The binder covered a patch on a LysR family transcriptional regulator from Bacteroidota, made up of helical residues, two strands and neighboring loops. The target sequence may represent just one domain of the protein.

Target: MFDFRLKVFDTVAKRLNFTKAANELNITQPAVTKHIKEIELNFNIKLFERNGTKIKLTKAGEILLKYTEEILVMSQMC

Starting binder, a nanobody: QVQLQESGGGLVQAGGSLRLSCAASGNTDDIDIMGWYRQAPGKEREFVAAIRYGGDADYADSVKGRFTISRDNAKNTVYLQMNSLKPEDTAVYYCASDNSDYWGQGTQVTVSS

This is the structural model for those sequences.
Amino acid sequence: MFDFRLKVFDTVAKRLNFTKAANELNITQPAVTKHIKEIELNFNIKLFERNGTKIKLTKAGEILLKYTEEILVMSQMC
Amino acid sequence: QVQLQESGGGLVQAGGSLRLSCAASGNTDDIDIMGWYRQAPGKEREFVAAIRYGGDADYADSVKGRFTISRDNAKNTVYLQMNSLKPEDTAVYYCASDNSDYWGQGTQVTVSS
Repeated sequence: MFDFRLKVFDTVAKRLNFTKAANELNITQPAVTKHIKEIELNFNIKLFERNGTKIKLTKAGEILLKYTEEILVMSQMC
Repeated sequence: QVQLQESGGGLVQAGGSLRLSCAASGNTDDIDIMGWYRQAPGKEREFVAAIRYGGDADYADSVKGRFTISRDNAKNTVYLQMNSLKPEDTAVYYCASDNSDYWGQGTQVTVSS
């Protein structure tokens, strides 16, 4: 079963902007932040890091994005 | 498209204070992070402070305890309160947003000894 939190992560990872991701998903920015934190707590990892006004994926975030995209591609082939 | 307009720069003596403002206009619905960078003559632009939509703030080590960033989401405006200013704080201060996609034109801050 596809987890909506993975969709939230995929969107944030592609936009690198929590507010833009929230608008695109039609949910609130606090909801986006909560979903990302839930993934991070569940796996005891950090998915994003901040440097000034910039945000980017961590190494763990890059790995998760790759698997997330593979899952999305496979679900569409059905 | 987002436009950023800084204000509040000027000349001040060491130990003094200034408050910078940056107003965002245009398509502001997607703005998450706003912040400040500065550039002194002959130096690279450096990070000063940033604040998320939800209010989480980060500061450069060189300004912690002296500068405070705050945000008014209703006005789409971010503020930088600069206290205990030093001559090394002299620079052009730039407002920036989200992955540095948008920049203001800069405002000069000059701190005399």

Numbering is sequential along each chain, not by an antibody scheme. On the target, the patch included loop residue Asn17, helical Phe18, Thr19, Lys20 and Gln29, and a turn, Gly52 and Thr53, between strands carrying Arg50 and Lys54.

All structures were modeled, and every verdict on binding is a prediction drawn from those models. Each mutant was built from, and compared with, the best binder so far, called the working design. Mutated residues always belong to the binder.

## Mutant 1

Ile33 to Asn in CDR1 was combined with Arg52 to Tyr and Gly54 to Asp in CDR2. Ile33 had rested against target Thr53, Arg52 had hydrogen-bonded to target Thr33 while lying against target Arg50, and Gly54 had no stable contact. Together the mutations yielded a much tighter predicted binder, which became the working design.

Asn33 added a hydrogen bond to the backbone of target Thr53. Tyr52 lay against target Arg50 and bonded to the backbone of target Gly52, while Asp54 formed a salt bridge with that arginine. Replacing charge repulsion with attraction probably helped, although no mutation was tested alone.

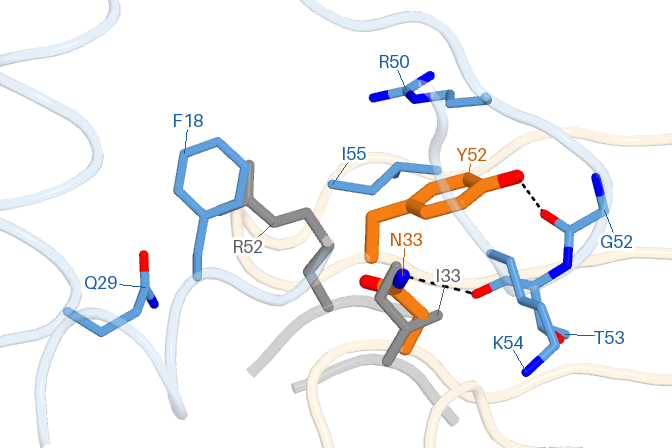
Arg52 to Tyr and Ile33 to Asn near target Arg50, Gly52 and Thr53, with old side chains gray, new ones orange and target residues blue. Here and below, any dashes link polar atoms that lie close in one sampled model; only those that persist from model to model count as bonds in the text.

## Mutant 2

Asp29 to Leu, Tyr53 to Gln and Asp56 to Glu came next. Asp29 had grazed target Thr19 and Asn23, Tyr53 had leaned on target Phe18 and Gln29, and Asp56 had a salt bridge to target Arg50. The set sharply lowered predicted affinity. No reliable complex emerged, leaving the cause open.

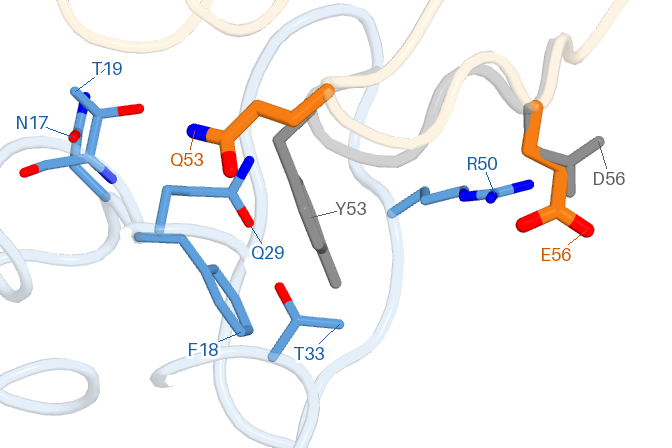
Tyr53 to Gln and Asp56 to Glu, overlaid on the earlier pose near target Phe18, Gln29 and Arg50.

## Mutant 3

This mutant carried Asp32 to Ile, Gly35 to Glu and Tyr52 to Glu. In CDR1, Asp32 had hydrogen-bonded to target Thr19 and the backbone of target Phe18 and Thr19, while Gly35 skimmed target Thr53. Tyr52 had flanked target Arg50. In a word, the prediction was worse, and greatly so. The model found no dependable pose, perhaps partly because isoleucine's side chain cannot accept hydrogen bonds.

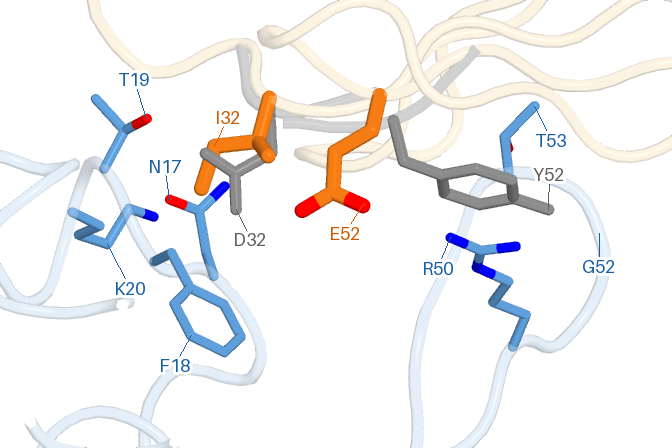
Tyr52 to Glu and Asp32 to Ile, overlaid on the earlier pose near target Phe18, Thr19 and Arg50.

## Mutant 4

Ile31 to Gln and Asn99 to Asp altered residues that had only brushed target Thr19 and Lys20, respectively, while Tyr52 to Asp removed the ring beside target Arg50. This binder was predicted to underperform the working design badly. Its placement was uncertain, but an acid may be a poor substitute for the ring's broad contact, even beside an arginine.

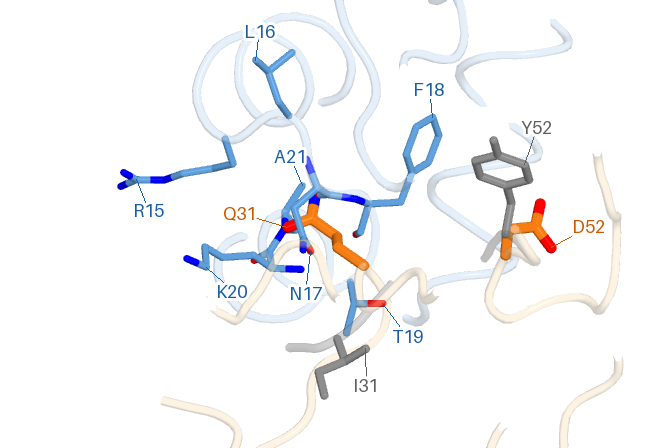
Tyr52 to Asp and Ile31 to Gln, overlaid on the earlier pose, with target Asn17, Thr19 and Lys20.

## Mutant 5

Gly35 to Arg put a long side chain near target Thr53, and Tyr52 to Ser shortened the one against target Arg50. Predicted affinity was severely compromised, and no convincing pose was found. Crowding at position 35 or loss of the ring could have been responsible.

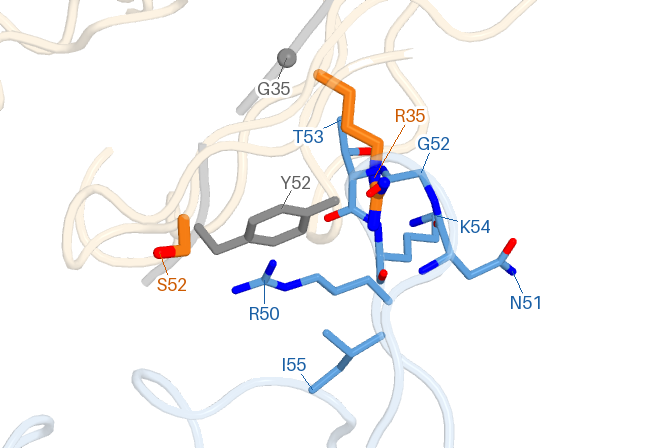
Tyr52 to Ser and Gly35 to Arg, overlaid on the earlier pose near target Arg50 and Thr53.

## Mutant 6

Gly35 to Ser and, in CDR3, Ala96 to Val enlarged two residues at the edge of target Thr53. The modeled hold on the target became far looser. Without a trustworthy structure, limited room around the threonine was only a plausible explanation.

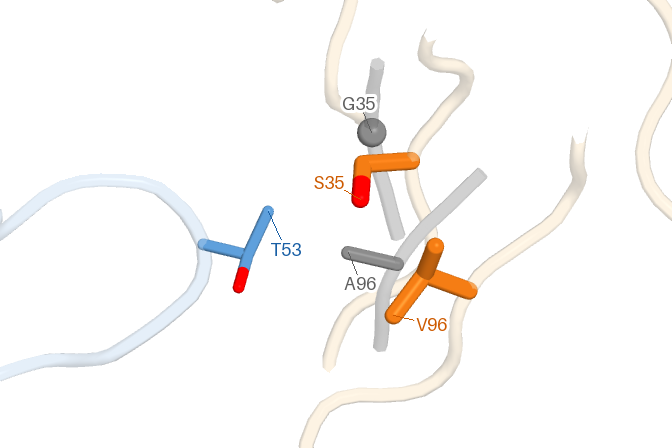
Gly35 to Ser and Ala96 to Val beside target Thr53.

## Mutant 7

Asp32 to Ile, replacing the acid bonded to target Phe18 and Thr19, was paired with Ala57 to Gly, at the fringe of target Arg50. The pair yielded a far looser predicted binder with no settled pose. Ala57 had contributed little contact, so suspicion fell on Asp32, though glycine could also have made CDR2 more flexible.

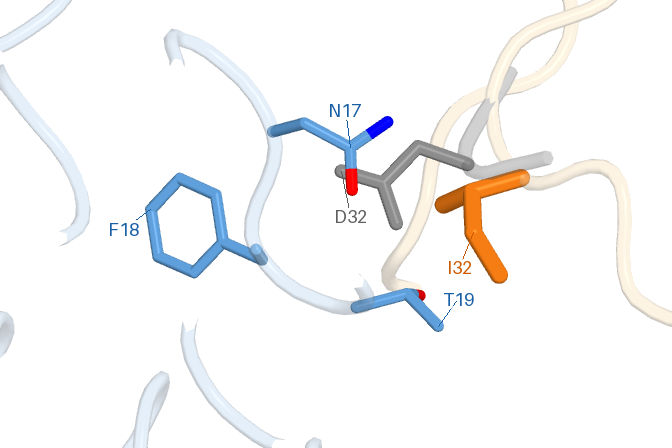
Asp32 to Ile, overlaid on the earlier pose near target Asn17, Phe18 and Thr19.

## Mutant 8

Asp32 to Tyr and Tyr53 to Trp enlarged two residues touching target Phe18, while Asp58 to Gln neutralized a salt-bridge partner of target Arg50. These mutations cut predicted affinity steeply. No binding mode could be assigned, and the larger rings may not have fitted.

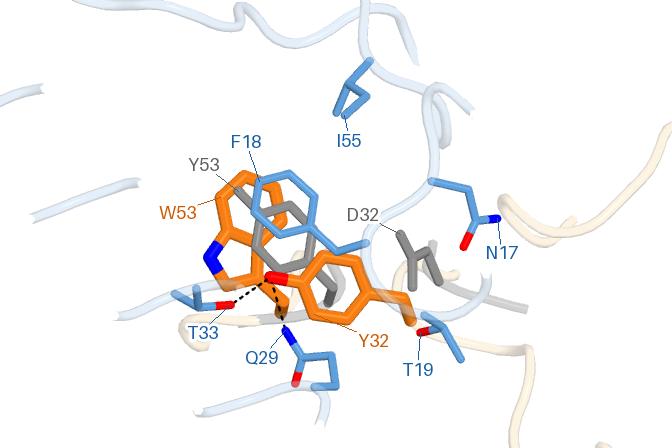
Asp32 to Tyr and Tyr53 to Trp near target Phe18, Thr19 and Gln29.

## Mutant 9

Asp56 to Trp, Ala96 to Thr and Asn99 to Glu were combined. Asp56 had paired with target Arg50, whereas the others had lightly touched target Thr53 and Lys20, respectively. The predicted result, in a word, was worse.

Trp56 lay against target Arg50 without a salt bridge, and Glu99 gained a hydrogen bond to target Asn17 and a salt bridge to target Lys20. Thr96 pressed on target Thr53, whose backbone lost its hydrogen bond to the binder's framework Tyr37. Disturbing that turn may have outweighed the gains.

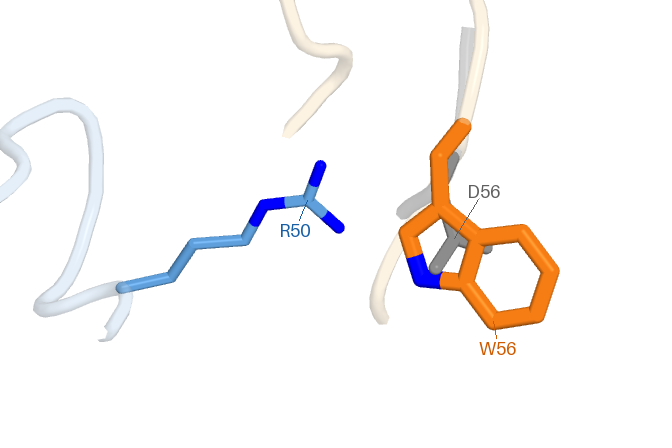
Asp56 to Trp beside target Arg50.

## Mutant 10

Ala50 to Leu enlarged a CDR2 residue nestled against target Thr53, and Asp54 to Glu lengthened an acid paired with target Arg50. In the prediction, this binder fell far short of the working design and lacked a reliable pose. With charge conserved, side-chain size was the likelier problem.

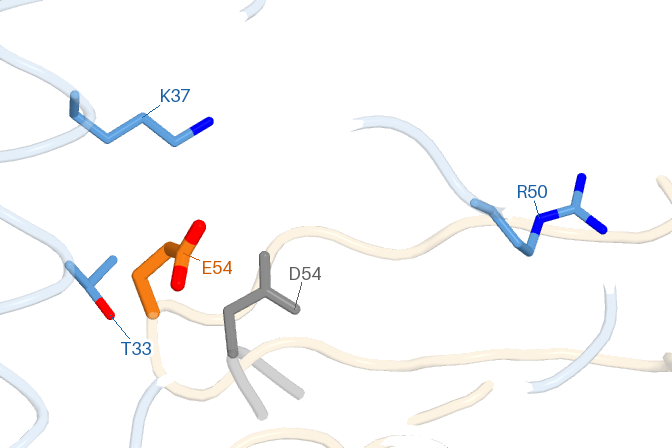
Asp54 to Glu near target Thr33, Lys37 and Arg50.

## Mutant 11

Ala50 to Arg, Tyr53 to Lys and Asp58 to Glu changed contacts with target Thr53, Phe18 and Gln29, and Arg50, respectively. Computed affinity was heavily compromised, and the binder could not be placed with confidence. Added bulk and positive charge may have suited this basic surface poorly.

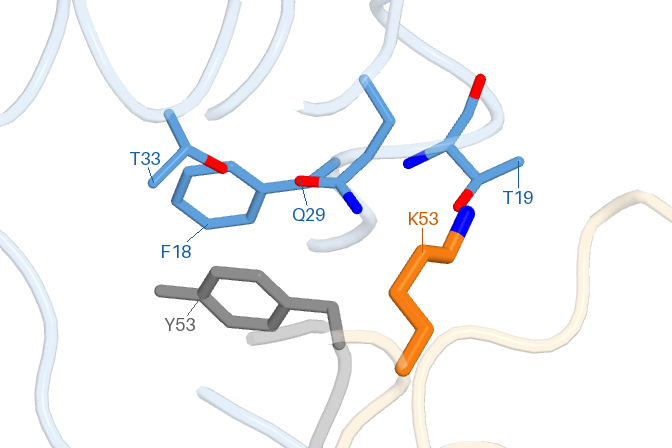
Tyr53 to Lys, overlaid on the earlier pose near target Phe18 and Gln29.

## Mutant 12

Tyr52 to Gly removed the ring at target Arg50, Tyr53 to Phe trimmed the one at target Phe18 and Gln29, and Asn99 to Arg put a positive charge near target Lys20. The expected grip was much looser, with no credible complex. Lost packing and charge repulsion were both possible causes.

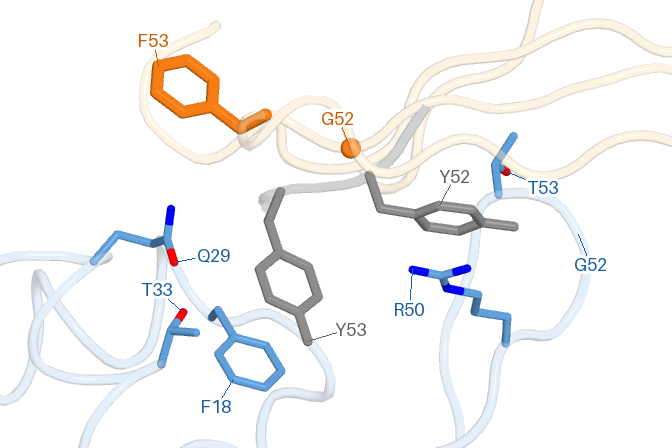
Tyr53 to Phe and Tyr52 to Gly, overlaid on the earlier pose near target Phe18, Gln29 and Arg50.

## Mutant 13

Asp32 to Leu and Tyr53 to Leu changed two neighbors of target Phe18, and Met34 to Ser changed a residue just reaching target Thr53. They produced a much weaker predicted binder whose pose was unresolved. Losing the hydrogen bonds of Asp32 may have mattered, as may losing Met34, which usually points into a nanobody's core.

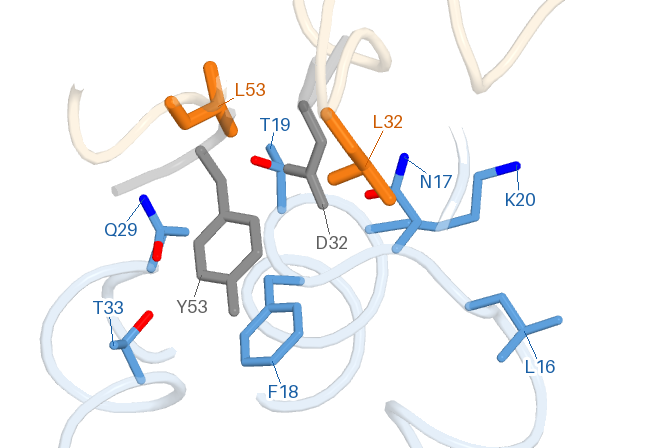
Asp32 to Leu and Tyr53 to Leu, overlaid on the earlier pose near target Phe18, Thr19 and Gln29.

## Mutant 14

Tyr53 to Leu was now paired with Ala96 to Ser. The tyrosine had touched target Phe18 and Gln29, and the alanine had skimmed target Thr53. The pair raised predicted affinity and entered the working design.

Leu53 kept only the packing against target Gln29, while Ser96 hydrogen-bonded to target Thr53. A small hydroxyl side chain may have fitted where branched valine and threonine did not. Leucine was evidently tolerated, pointing to the other mutations in mutant 13 as the trouble there.

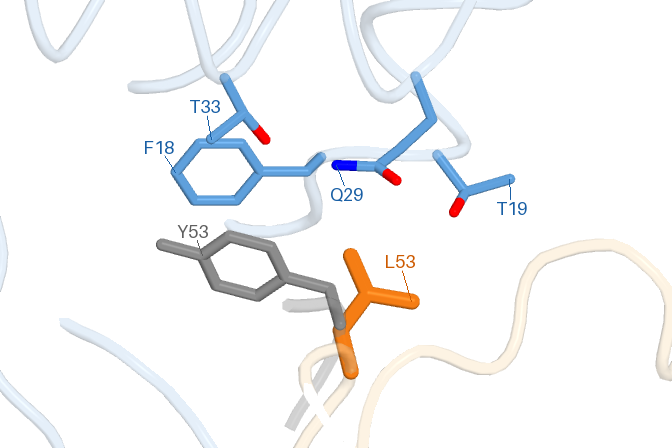
Tyr53 to Leu near target Phe18 and Gln29.

## Mutant 15

Asn33 to Ile, Tyr52 to Arg and Leu53 to Tyr restored three starting residues. The outgoing ones had contacted target Thr53, Arg50 and Gly52, and Gln29, respectively. The one-word prediction was worse, by a wide margin, and no firm pose emerged. Since Tyr53 had been accommodated earlier, renewed repulsion from target Arg50 or the loss of backbone hydrogen bonds seemed likelier causes.

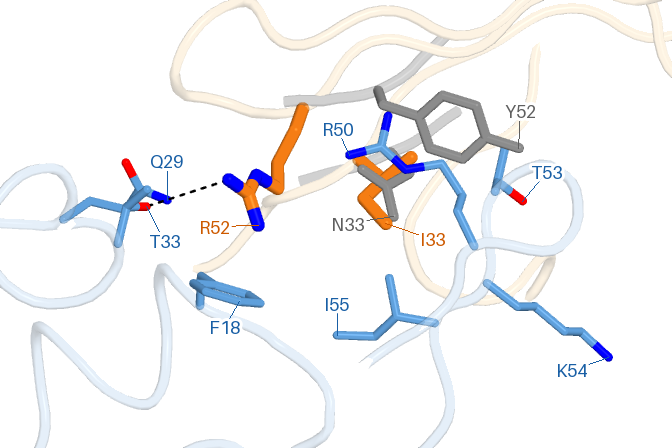
Tyr52 to Arg and Asn33 to Ile near target Arg50 and Thr53.

## Mutant 16

Leu53 to Tyr accompanied Asp56 to Asn and Asp98 to His. Leu53 had touched target Gln29, Asp56 had paired with target Arg50, and Asp98 in CDR3 had bonded to target Asn17 and Lys54. This binder was predicted to trail the working design by far.

Tyr53 regained its old contacts, but Asn56 scarcely reached target Arg50. His98 bonded to target Leu16 and Asn17 and left target Lys54, while binder Asn33 and Ser96 both lost contacts with target Thr53. A weakened grip on the turn may explain the decline.

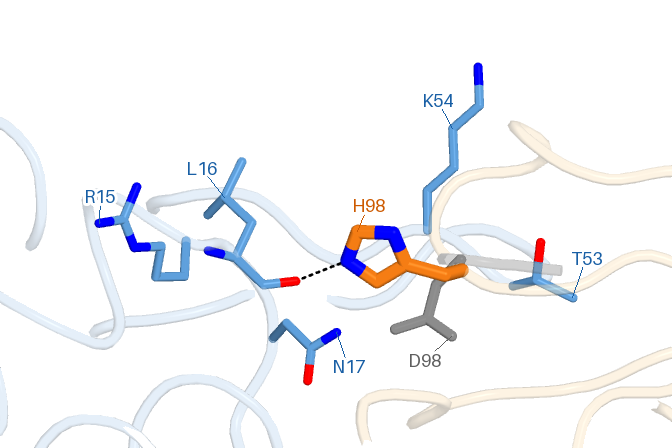
Asp98 to His near target Leu16, Asn17 and Lys54.

## Mutant 17

Asp32 to Glu lengthened the acid bonded to target Phe18 and Thr19, and Gly35 to Ala added a methyl near target Thr53. Predicted affinity was greatly compromised, with no reliable pose. Both mutations were conservative, suggesting that at least one site demanded an exact fit.

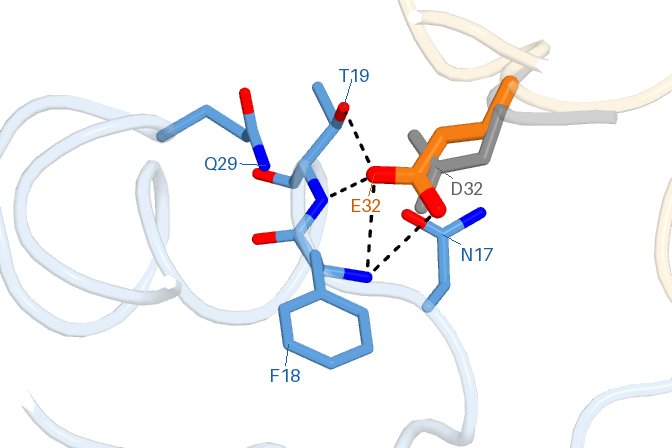
Asp32 to Glu near target Asn17, Phe18 and Thr19.

## Mutant 18

Ser97 to Leu and Ser100 to Gly changed CDR3 residues that had glanced off target Lys54, with Ser97 also near target Thr53. The computed hold became far looser, and the pose was uncertain. Such light contacts did not explain the result.

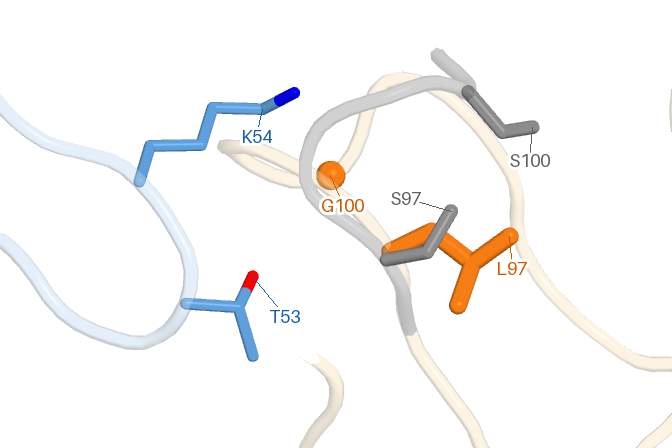
Ser100 to Gly and Ser97 to Leu, overlaid on the earlier pose near target Thr53 and Lys54.

## Mutant 19

Asp56 to Ser and Asp58 to Asn neutralized two acids paired with target Arg50, while Asn99 to Thr changed a residue grazing target Lys20. The set yielded a tighter predicted binder and became the working design.

Ser56 hydrogen-bonded to target Arg50, whereas Asn58 and Thr99 made only faint contacts. Binder Asp54 kept its salt bridge, so the clustered acids may have been redundant, but the contacts did not fully explain the gain.

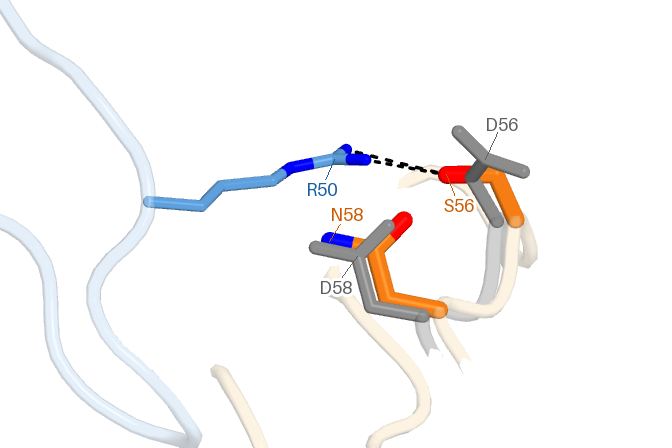
Asp56 to Ser and Asp58 to Asn beside target Arg50.

## What the predictions favored

Mutant 19 was the best overall, with a confidently modeled interface and far stronger predicted binding than the starting nanobody. It combined the mutations of mutants 1, 14 and 19.

Final binder: QVQLQESGGGLVQAGGSLRLSCAASGNTDDIDNMGWYRQAPGKEREFVAAIYLDGSANYADSVKGRFTISRDNAKNTVYLQMNSLKPEDTAVYYCSSDTSDYWGQGTQVTVSS

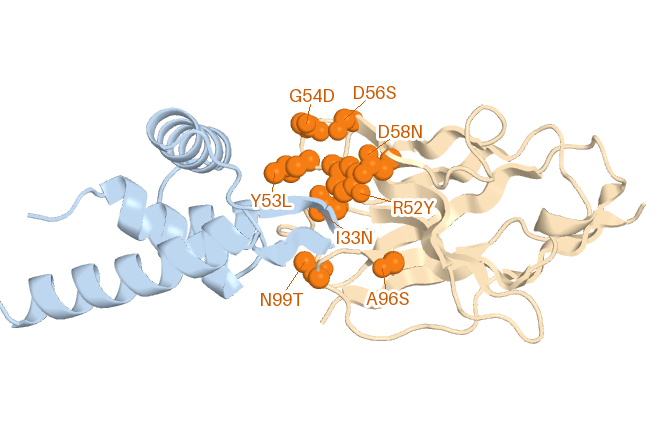
The final complex, with the target pale blue, the binder pale orange and side chains differing from the start as orange spheres.

The predictions favored small or polar binder residues around the target's turn. Asn33, Tyr37 and Ser96 hydrogen-bonded to target Thr53, Ala50 fitted against it, and framework Phe47 covered target Gly52. Target Arg50 was best met by the ring of Tyr52, a short acid at Asp54 and a hydroxyl at Ser56.

Elsewhere, binder Asp32 bonded to target Phe18 and Thr19, Asp30 and Asp98 bonded to target Asn17, Asp101 paired with target Lys54, and Leu53 sufficed against target Gln29.

Because mutations came in groups, individual preferences remained inferences. Still, every mutant that replaced binder Asp32, Gly35, Ala50 or Tyr52 was predicted to bind far less well. The models argued against bulk around target Thr53, positive charge beside target Arg50, and adding salt bridges at the expense of hydrogen bonds to the turn.